User: The surface this nanobody covers is a largely helical, hydrophobic patch with polar edges, on an anti-sigma factor antagonist from Alphaproteobacteria.

Target: MSGTISVERSDKETVINIKGRFNFEMHSQFRTAYQEDTSKGQKGRKFVIDLSGTEYIDSSALGMLLLLREEAGTNESDIEIINAKPEIRKILETANFQRLFKIS

Starting nanobody: QVQLVETGGGLVQAGGSLRLSCAASGNTSNIDVTGWYRQAPGKQRELVAAIYNDGRTKYADSVQGRFTISRDNAKNAVYLQMNSLTPEDTAVYFCNALAINLGRTLSARDYWGQGTQVTVSS

Folding the sequences together gives this model.
Amino acid sequence: MSGTISVERSDKETVINIKGRFNFEMHSQFRTAYQEDTSKGQKGRKFVIDLSGTEYIDSSALGMLLLLREEAGTNESDIEIINAKPEIRKILETANFQRLFKIS
Amino acid sequence: QVQLVETGGGLVQAGGSLRLSCAASGNTSNIDVTGWYRQAPGKQRELVAAIYNDGRTKYADSVQGRFTISRDNAKNAVYLQMNSLTPEDTAVYFCNALAINLGRTLSARDYWGQGTQVTVSS
């Protein structure tokens, strides 16, 4: 069972849409989605993770979100997670992700 | 810090087998999942197989039934047994480990080996 990732980039932000199952199978695709935006030491870039199509996440998905934060500039990046379905939002909040990510 | 070293690559005839080994050293206690990736010339790196800390495994459709991932915790090693190889399996194979801390400190680290070449001749 696979998921898909699509990316929309503008001058100010990168939007990463994740559809289906967000797990370790997506690891390479997820890194590719943001790696161009983080490899040049750019700080303050906004990332939006759109989970509207996401049906499932696991611990590796939580890890991948944390990896993005580490590469974007810990504590200085603006990363928002949007449109999570109620079950997924509860997983994020139980892991205390609201302390590091804006969840709306 | 975790260091990953791949071994077991090489040249093999189609239909043959190879066993890749990924030895981990350093602070391995937080590794949540270890995976094998491959990258053929001109293609993006793709997941081949993964094994989670709880023992669950995942495989790419293209290798299901031919490849087996396994772990030896005493040796801090993860193996990829590759059977019934075809030329389409030719690639550099990379070991990756994702370490995750979800306690009071929320962090993750991504570790990669240098890769090992697998070449399958017809």

How do they meet?

Reply: The binder's CDR1, CDR2 and framework surround target Phe24, while CDR3 lies across target Gly63, Leu66 and Leu67. Numbering is sequential along each chain, without an antibody scheme. Every structure and outcome here is computed, not measured.

User: What does the first step, D110W in CDR3, do?

Reply: It is predicted to bind far more weakly. Asp110 hydrogen-bonds to target His27, touches Leu67 and forms a salt bridge with Arg31. Tryptophan keeps the His27 and Leu67 contacts and reaches Phe24, but loses the bridge. Added bulk seems a poor trade for charge.

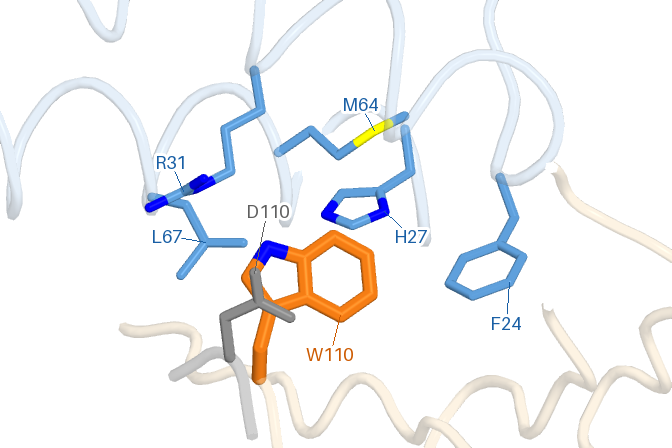
D110W (old side chain gray, new orange) with target Phe24, His27, Arg31 and Leu67 (blue). Here and below, any dashes link polar atoms that lie close in one sampled model; the text follows the consensus of the predictions, so the two can differ.

User: And R56F, in CDR2?

Reply: It comes out behind in the prediction. Arg56 grazes target Tyr56 and Asp58, whereas phenylalanine finds no lasting contact, perhaps because this edge is polar. Binder Lys58 gains a salt bridge to target Glu25, but binder Tyr37 loses its hydrogen bond to His27.

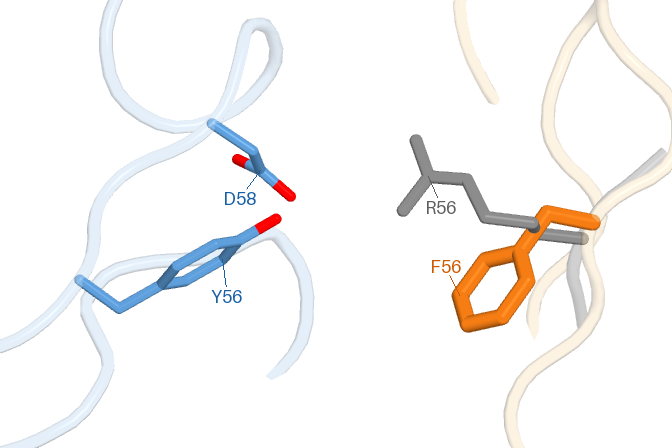
R56F beside target Tyr56 and Asp58.

User: What about L98I, in CDR3?

Reply: The mutation is predicted to be harmful. Isoleucine still meets target Phe24 and Leu67 but trades Ser60 for His27. Binder Tyr37 gains a hydrogen bond to the target's Phe24 backbone, while binder Asp110 loses its salt bridge. Branching nearer the backbone may disturb the fit.

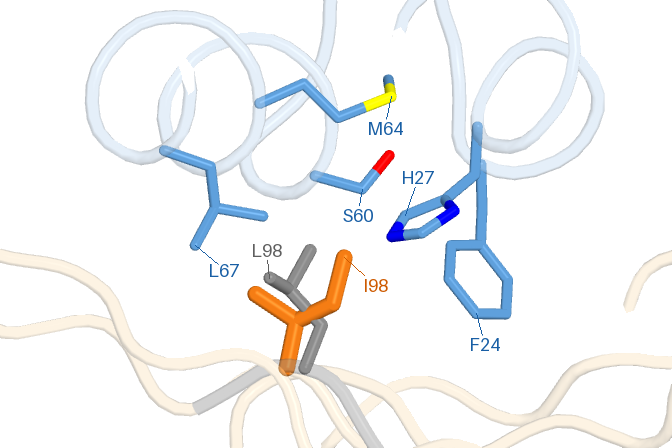
L98I among target Phe24, His27, Ser60 and Leu67.

User: How does V33L fare in CDR1?

Reply: It is predicted to bind worse. Both side chains rest on target Phe24. Binder Leu106 picks up target Phe97, but binder Asp32 loses its hydrogen bond to Ser59, suggesting that leucine nudges its neighbour aside.

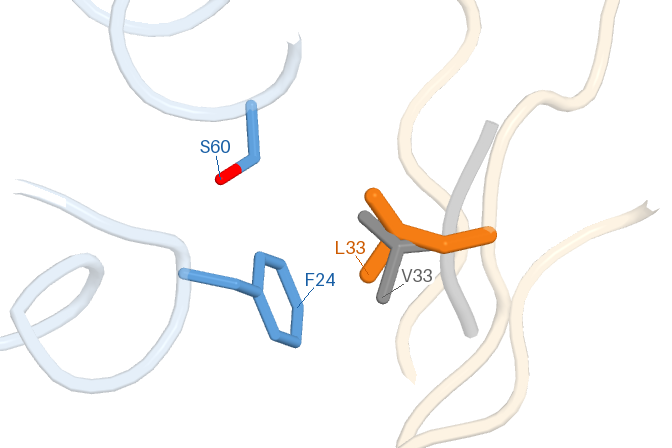
V33L near target Phe24 and Ser60.

User: And I100V, in CDR3?

Reply: This is predicted to bind more tightly and becomes the current lead. Either residue lies against target Gly63. Glycine leaves the helix surface exposed, so the shorter valine may let the loop sit closer.

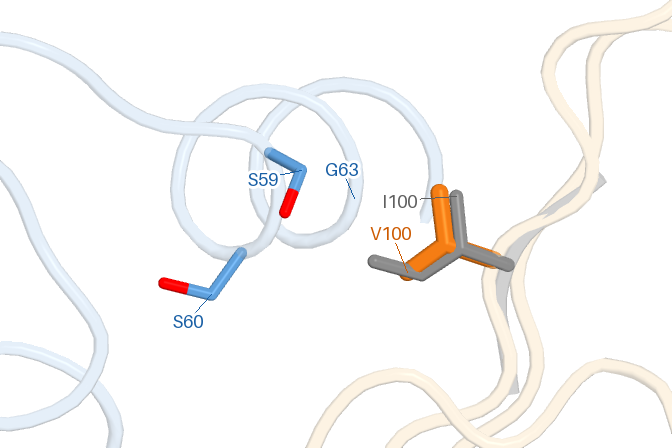
I100V with target Ser59, Ser60 and Gly63.

User: What if R56F is paired with L102I, in CDR3?

Reply: The pair is predicted to bind worse than the current lead. Neither residue at binder position 56 holds a contact, and position 102 shifts from target Leu62 to Ala95 and Phe97. R56F was already unfavorable alone, so isoleucine's share is unclear.

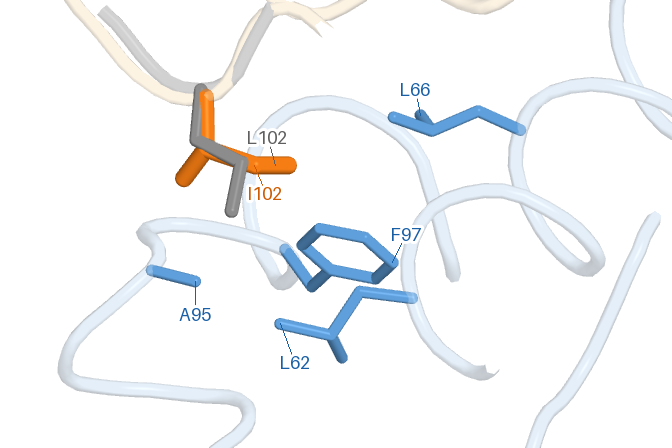
L102I among target Leu62, Leu66, Ala95 and Phe97.

User: What about R104P, also in CDR3?

Reply: It is predicted to be harmless, without any gain, so Arg104 stays. Proline gives up a backbone hydrogen bond to target Arg99, which apparently contributes little.

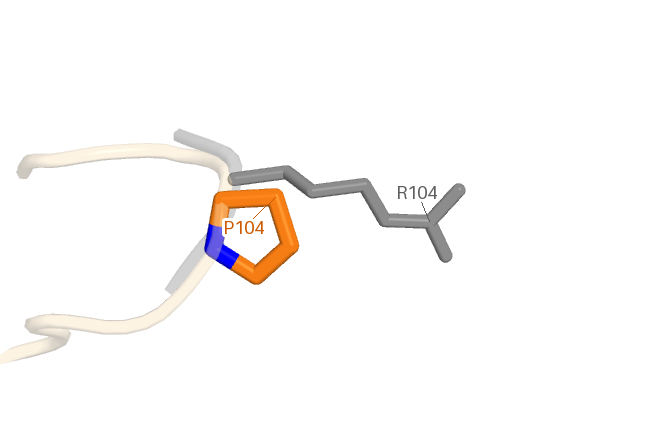
R104P, with no target residue close enough to draw.

User: And T105V with R109G, in the same loop?

Reply: Together they come out ahead in the prediction, and both join the current lead. Position 105 has no stable target contact either way, and position 109 only brushes target Leu67. The contacts don't explain the gain, and neither mutation can be credited alone.

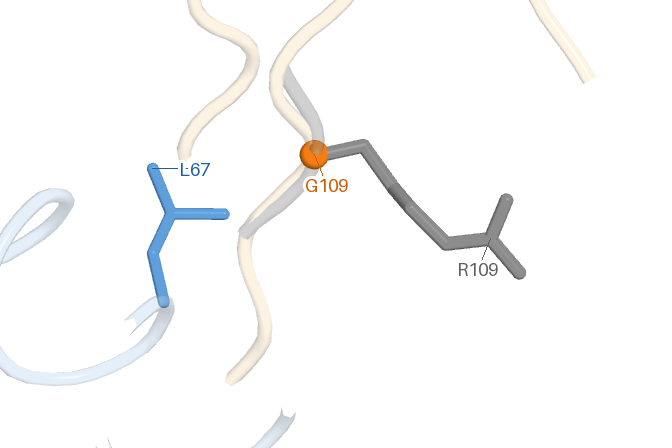
R109G near target Leu67.

User: What does the reversal V100I do?

Reply: The prediction puts it behind. Isoleucine touches target Ser59 as well as Gly63, but binder Asp32 loses a hydrogen bond to the target's Ser60 backbone, and binder Leu102 leaves Leu62. The extra carbon may prop the surfaces apart.

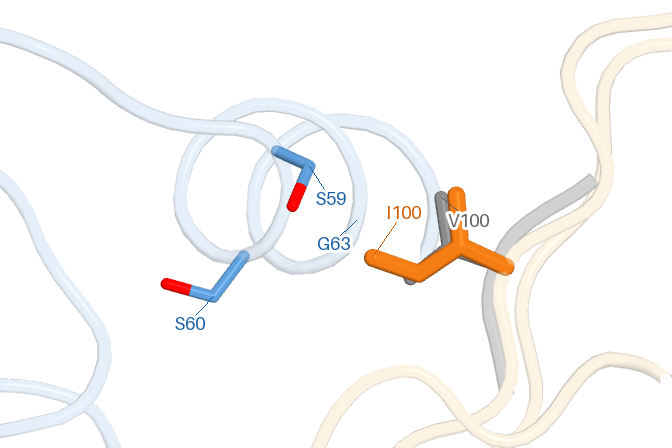
V100I with target Ser59, Ser60 and Gly63.

User: How about G109K?

Reply: Weaker binding is predicted. Lysine, like glycine, just skims target Leu67, although binder Tyr37 gains packing against His27. The loop may prefer glycine's flexibility or lack of charge, but the contacts don't settle it.

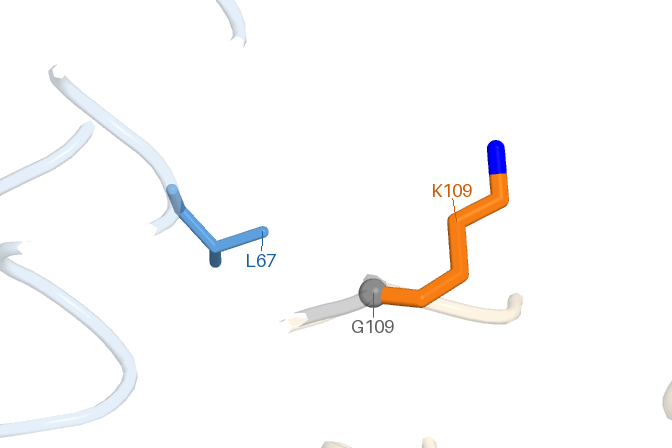
G109K near target Leu67.

User: And S107T, in CDR3?

Reply: Predicted binding is about the same, and Ser107 stays. Both residues lightly touch target Leu66 and Glu70, so the added methyl probably has little to pack against.

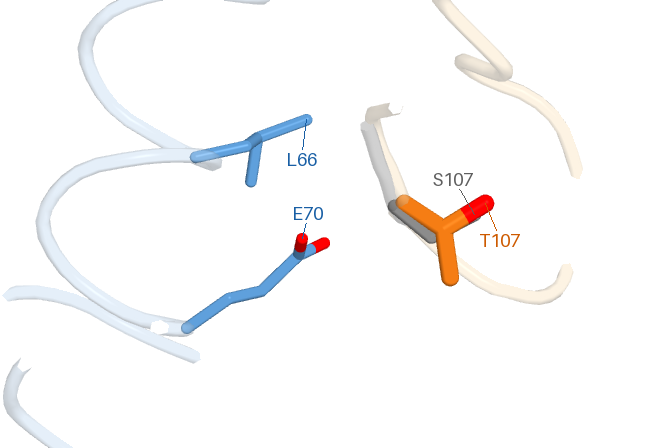
S107T beside target Leu66 and Glu70.

User: What happens when V100I comes with L106P?

Reply: This step is predicted to be harmful. Isoleucine again adds target Ser59 to Gly63, while proline keeps leucine's contacts with target Leu66, Asn96, Phe97 and Leu100. V100I is unfavorable by itself, leaving proline's effect uncertain.

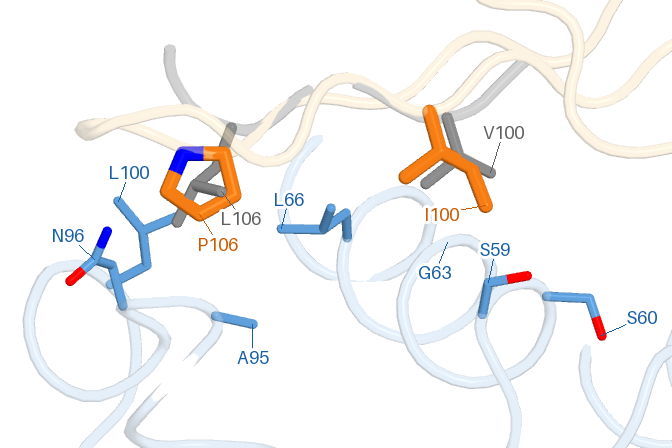
L106P and V100I with target Ser59, Gly63, Leu66, Asn96 and Leu100.

User: How does V33L do on the current lead?

Reply: It is predicted to bind much worse. Leucine still sits on target Phe24, but binder Asp32 loses its bond to the target's Ser60 backbone. On both backgrounds, then, the longer side chain appears to dislodge this polar neighbour.

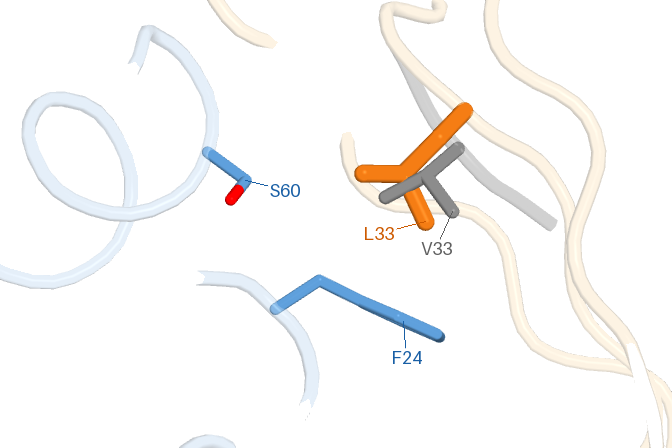
V33L on the current lead, near target Phe24 and Ser60.

User: And L106V?

Reply: It is predicted to bind more weakly. Valine keeps target Leu66 and Leu100 but misses Asn96 and Phe97, and binder Leu102 slips off target Leu62. This patch seems to reward leucine's reach.

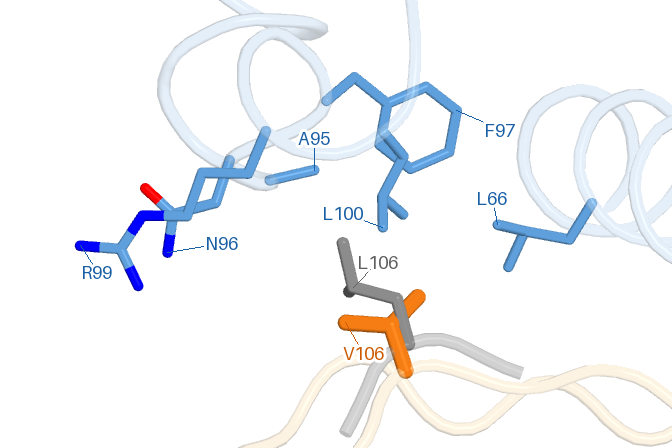
L106V with target Leu66, Asn96, Phe97 and Leu100.

User: What about L98R?

Reply: The mutation is predicted to be very harmful. Leu98 nestles among target Phe24, Ser60 and Leu67, whereas the arginine variant cannot be placed reliably. Burying a long, charged side chain in these oily surroundings is probably costly.

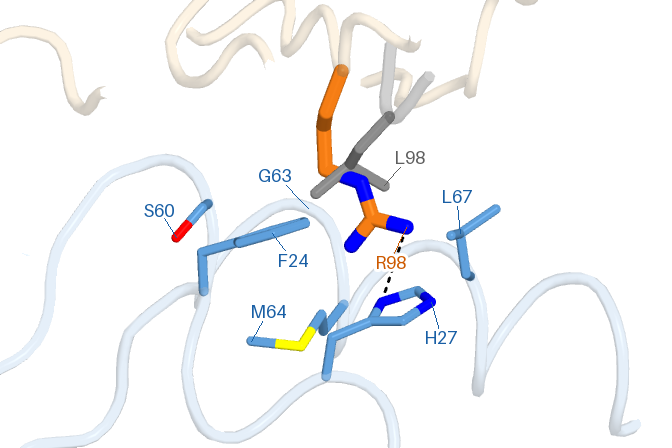
L98R with target Phe24, Ser60, Met64 and Leu67.

User: And L98P together with S107G?

Reply: They come out far behind in the prediction, with no dependable binding arrangement. Losing leucine's packing on target Phe24, Ser60 and Leu67 plausibly matters more than losing serine's light touch on Leu66 and Glu70, but the mutations aren't separated.

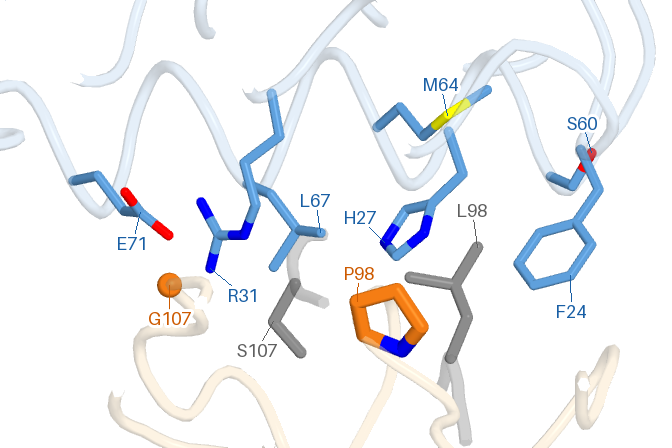
L98P and S107G laid onto the earlier design's pose, with target Phe24, His27, Ser60, Leu67 and Glu71.

User: What does D110P do?

Reply: Much weaker binding is predicted, and the model cannot dock it with confidence. Proline can replace neither aspartate's hydrogen bond to target His27 nor its bridge to Arg31, and its ring may also strain the base of CDR3.

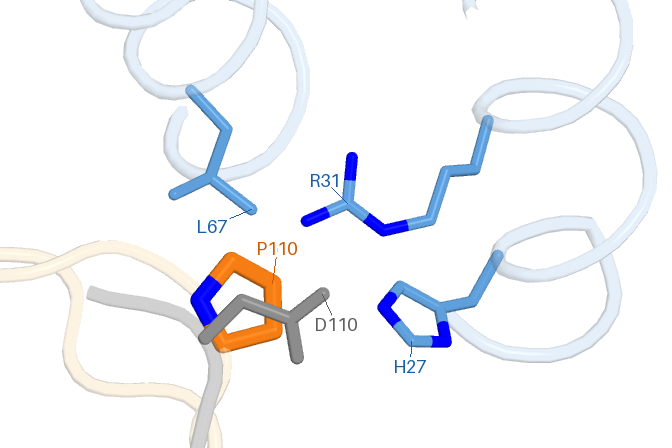
D110P laid onto the earlier design's pose, with target His27, Arg31 and Leu67.

User: How about V100A?

Reply: It is predicted to bind worse. Valine presses on target Gly63, while alanine scarcely reaches it or Ser59, though binder Leu102 gains contact with Ser59. Alanine seems too small for this space, and isoleucine too large.

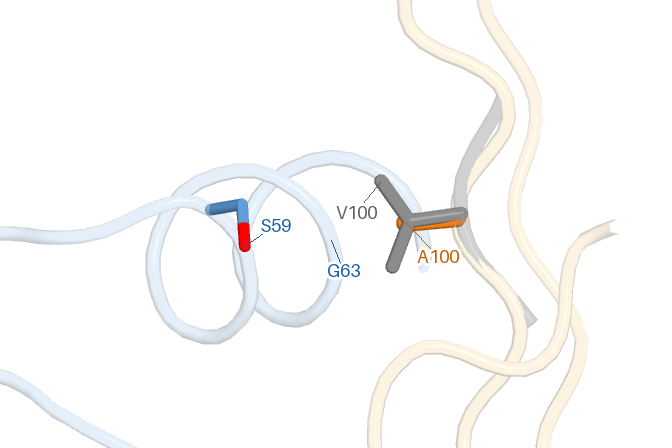
V100A near target Ser59 and Gly63.

User: And K58Y, in CDR2?

Reply: It is predicted to be helpful and becomes the current lead. Tyrosine gives up lysine's salt bridge with target Glu25 but still packs against it. Binder Asp32 and Tyr37 gain packing on target Ser59 and His27 respectively, and binder Tyr52 hydrogen-bonds to the target's Phe24 backbone. The ring may seat this whole face better.

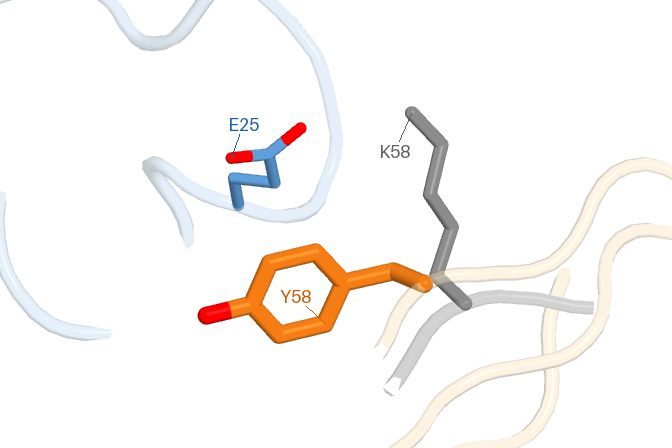
K58Y beside target Glu25.

User: Which design is best overall?

Reply: The one carrying K58Y, I100V, T105V and R109G. It is predicted to bind far more tightly than the start, with a confidently modelled interface.

Final nanobody: QVQLVETGGGLVQAGGSLRLSCAASGNTSNIDVTGWYRQAPGKQRELVAAIYNDGRTYYADSVQGRFTISRDNAKNAVYLQMNSLTPEDTAVYFCNALAVNLGRVLSAGDYWGQGTQVTVSS

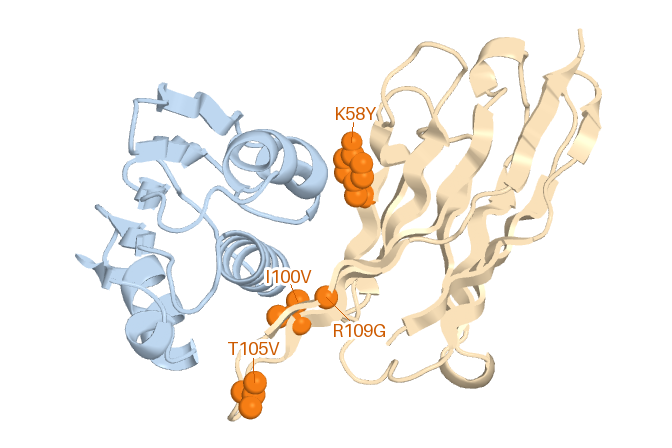
The final complex, with the target pale blue, the binder pale orange and mutated side chains as orange spheres.

User: So what does this target want from a binder?

Reply: The predictions favor closely fitted hydrophobic side chains. Target Phe24 is enclosed by binder Val33, Leu47, Ala50, Tyr52 and Leu98, with Leu98 also reaching Leu67. Binder position 100 does best with valine over target Gly63, and position 106 with a leucine spanning target Leu66, Phe97 and Leu100.

Around that core, they favor polar partners: binder Asp32 at target Ser59 and Ser60, Asp110 and Tyr37 at His27, and Arg56 at target Tyr56 and Asp58. Binder Tyr58 suits target Glu25, and the binder's Val105 and Gly109 are supported as a pair.

They argue against extra length at binder positions 33 and 100, shortening at 100 or 106, a changed shape or added charge at 98, and tryptophan or proline at 110. Added contacts alone are a poor guide, especially when neighbours lose theirs.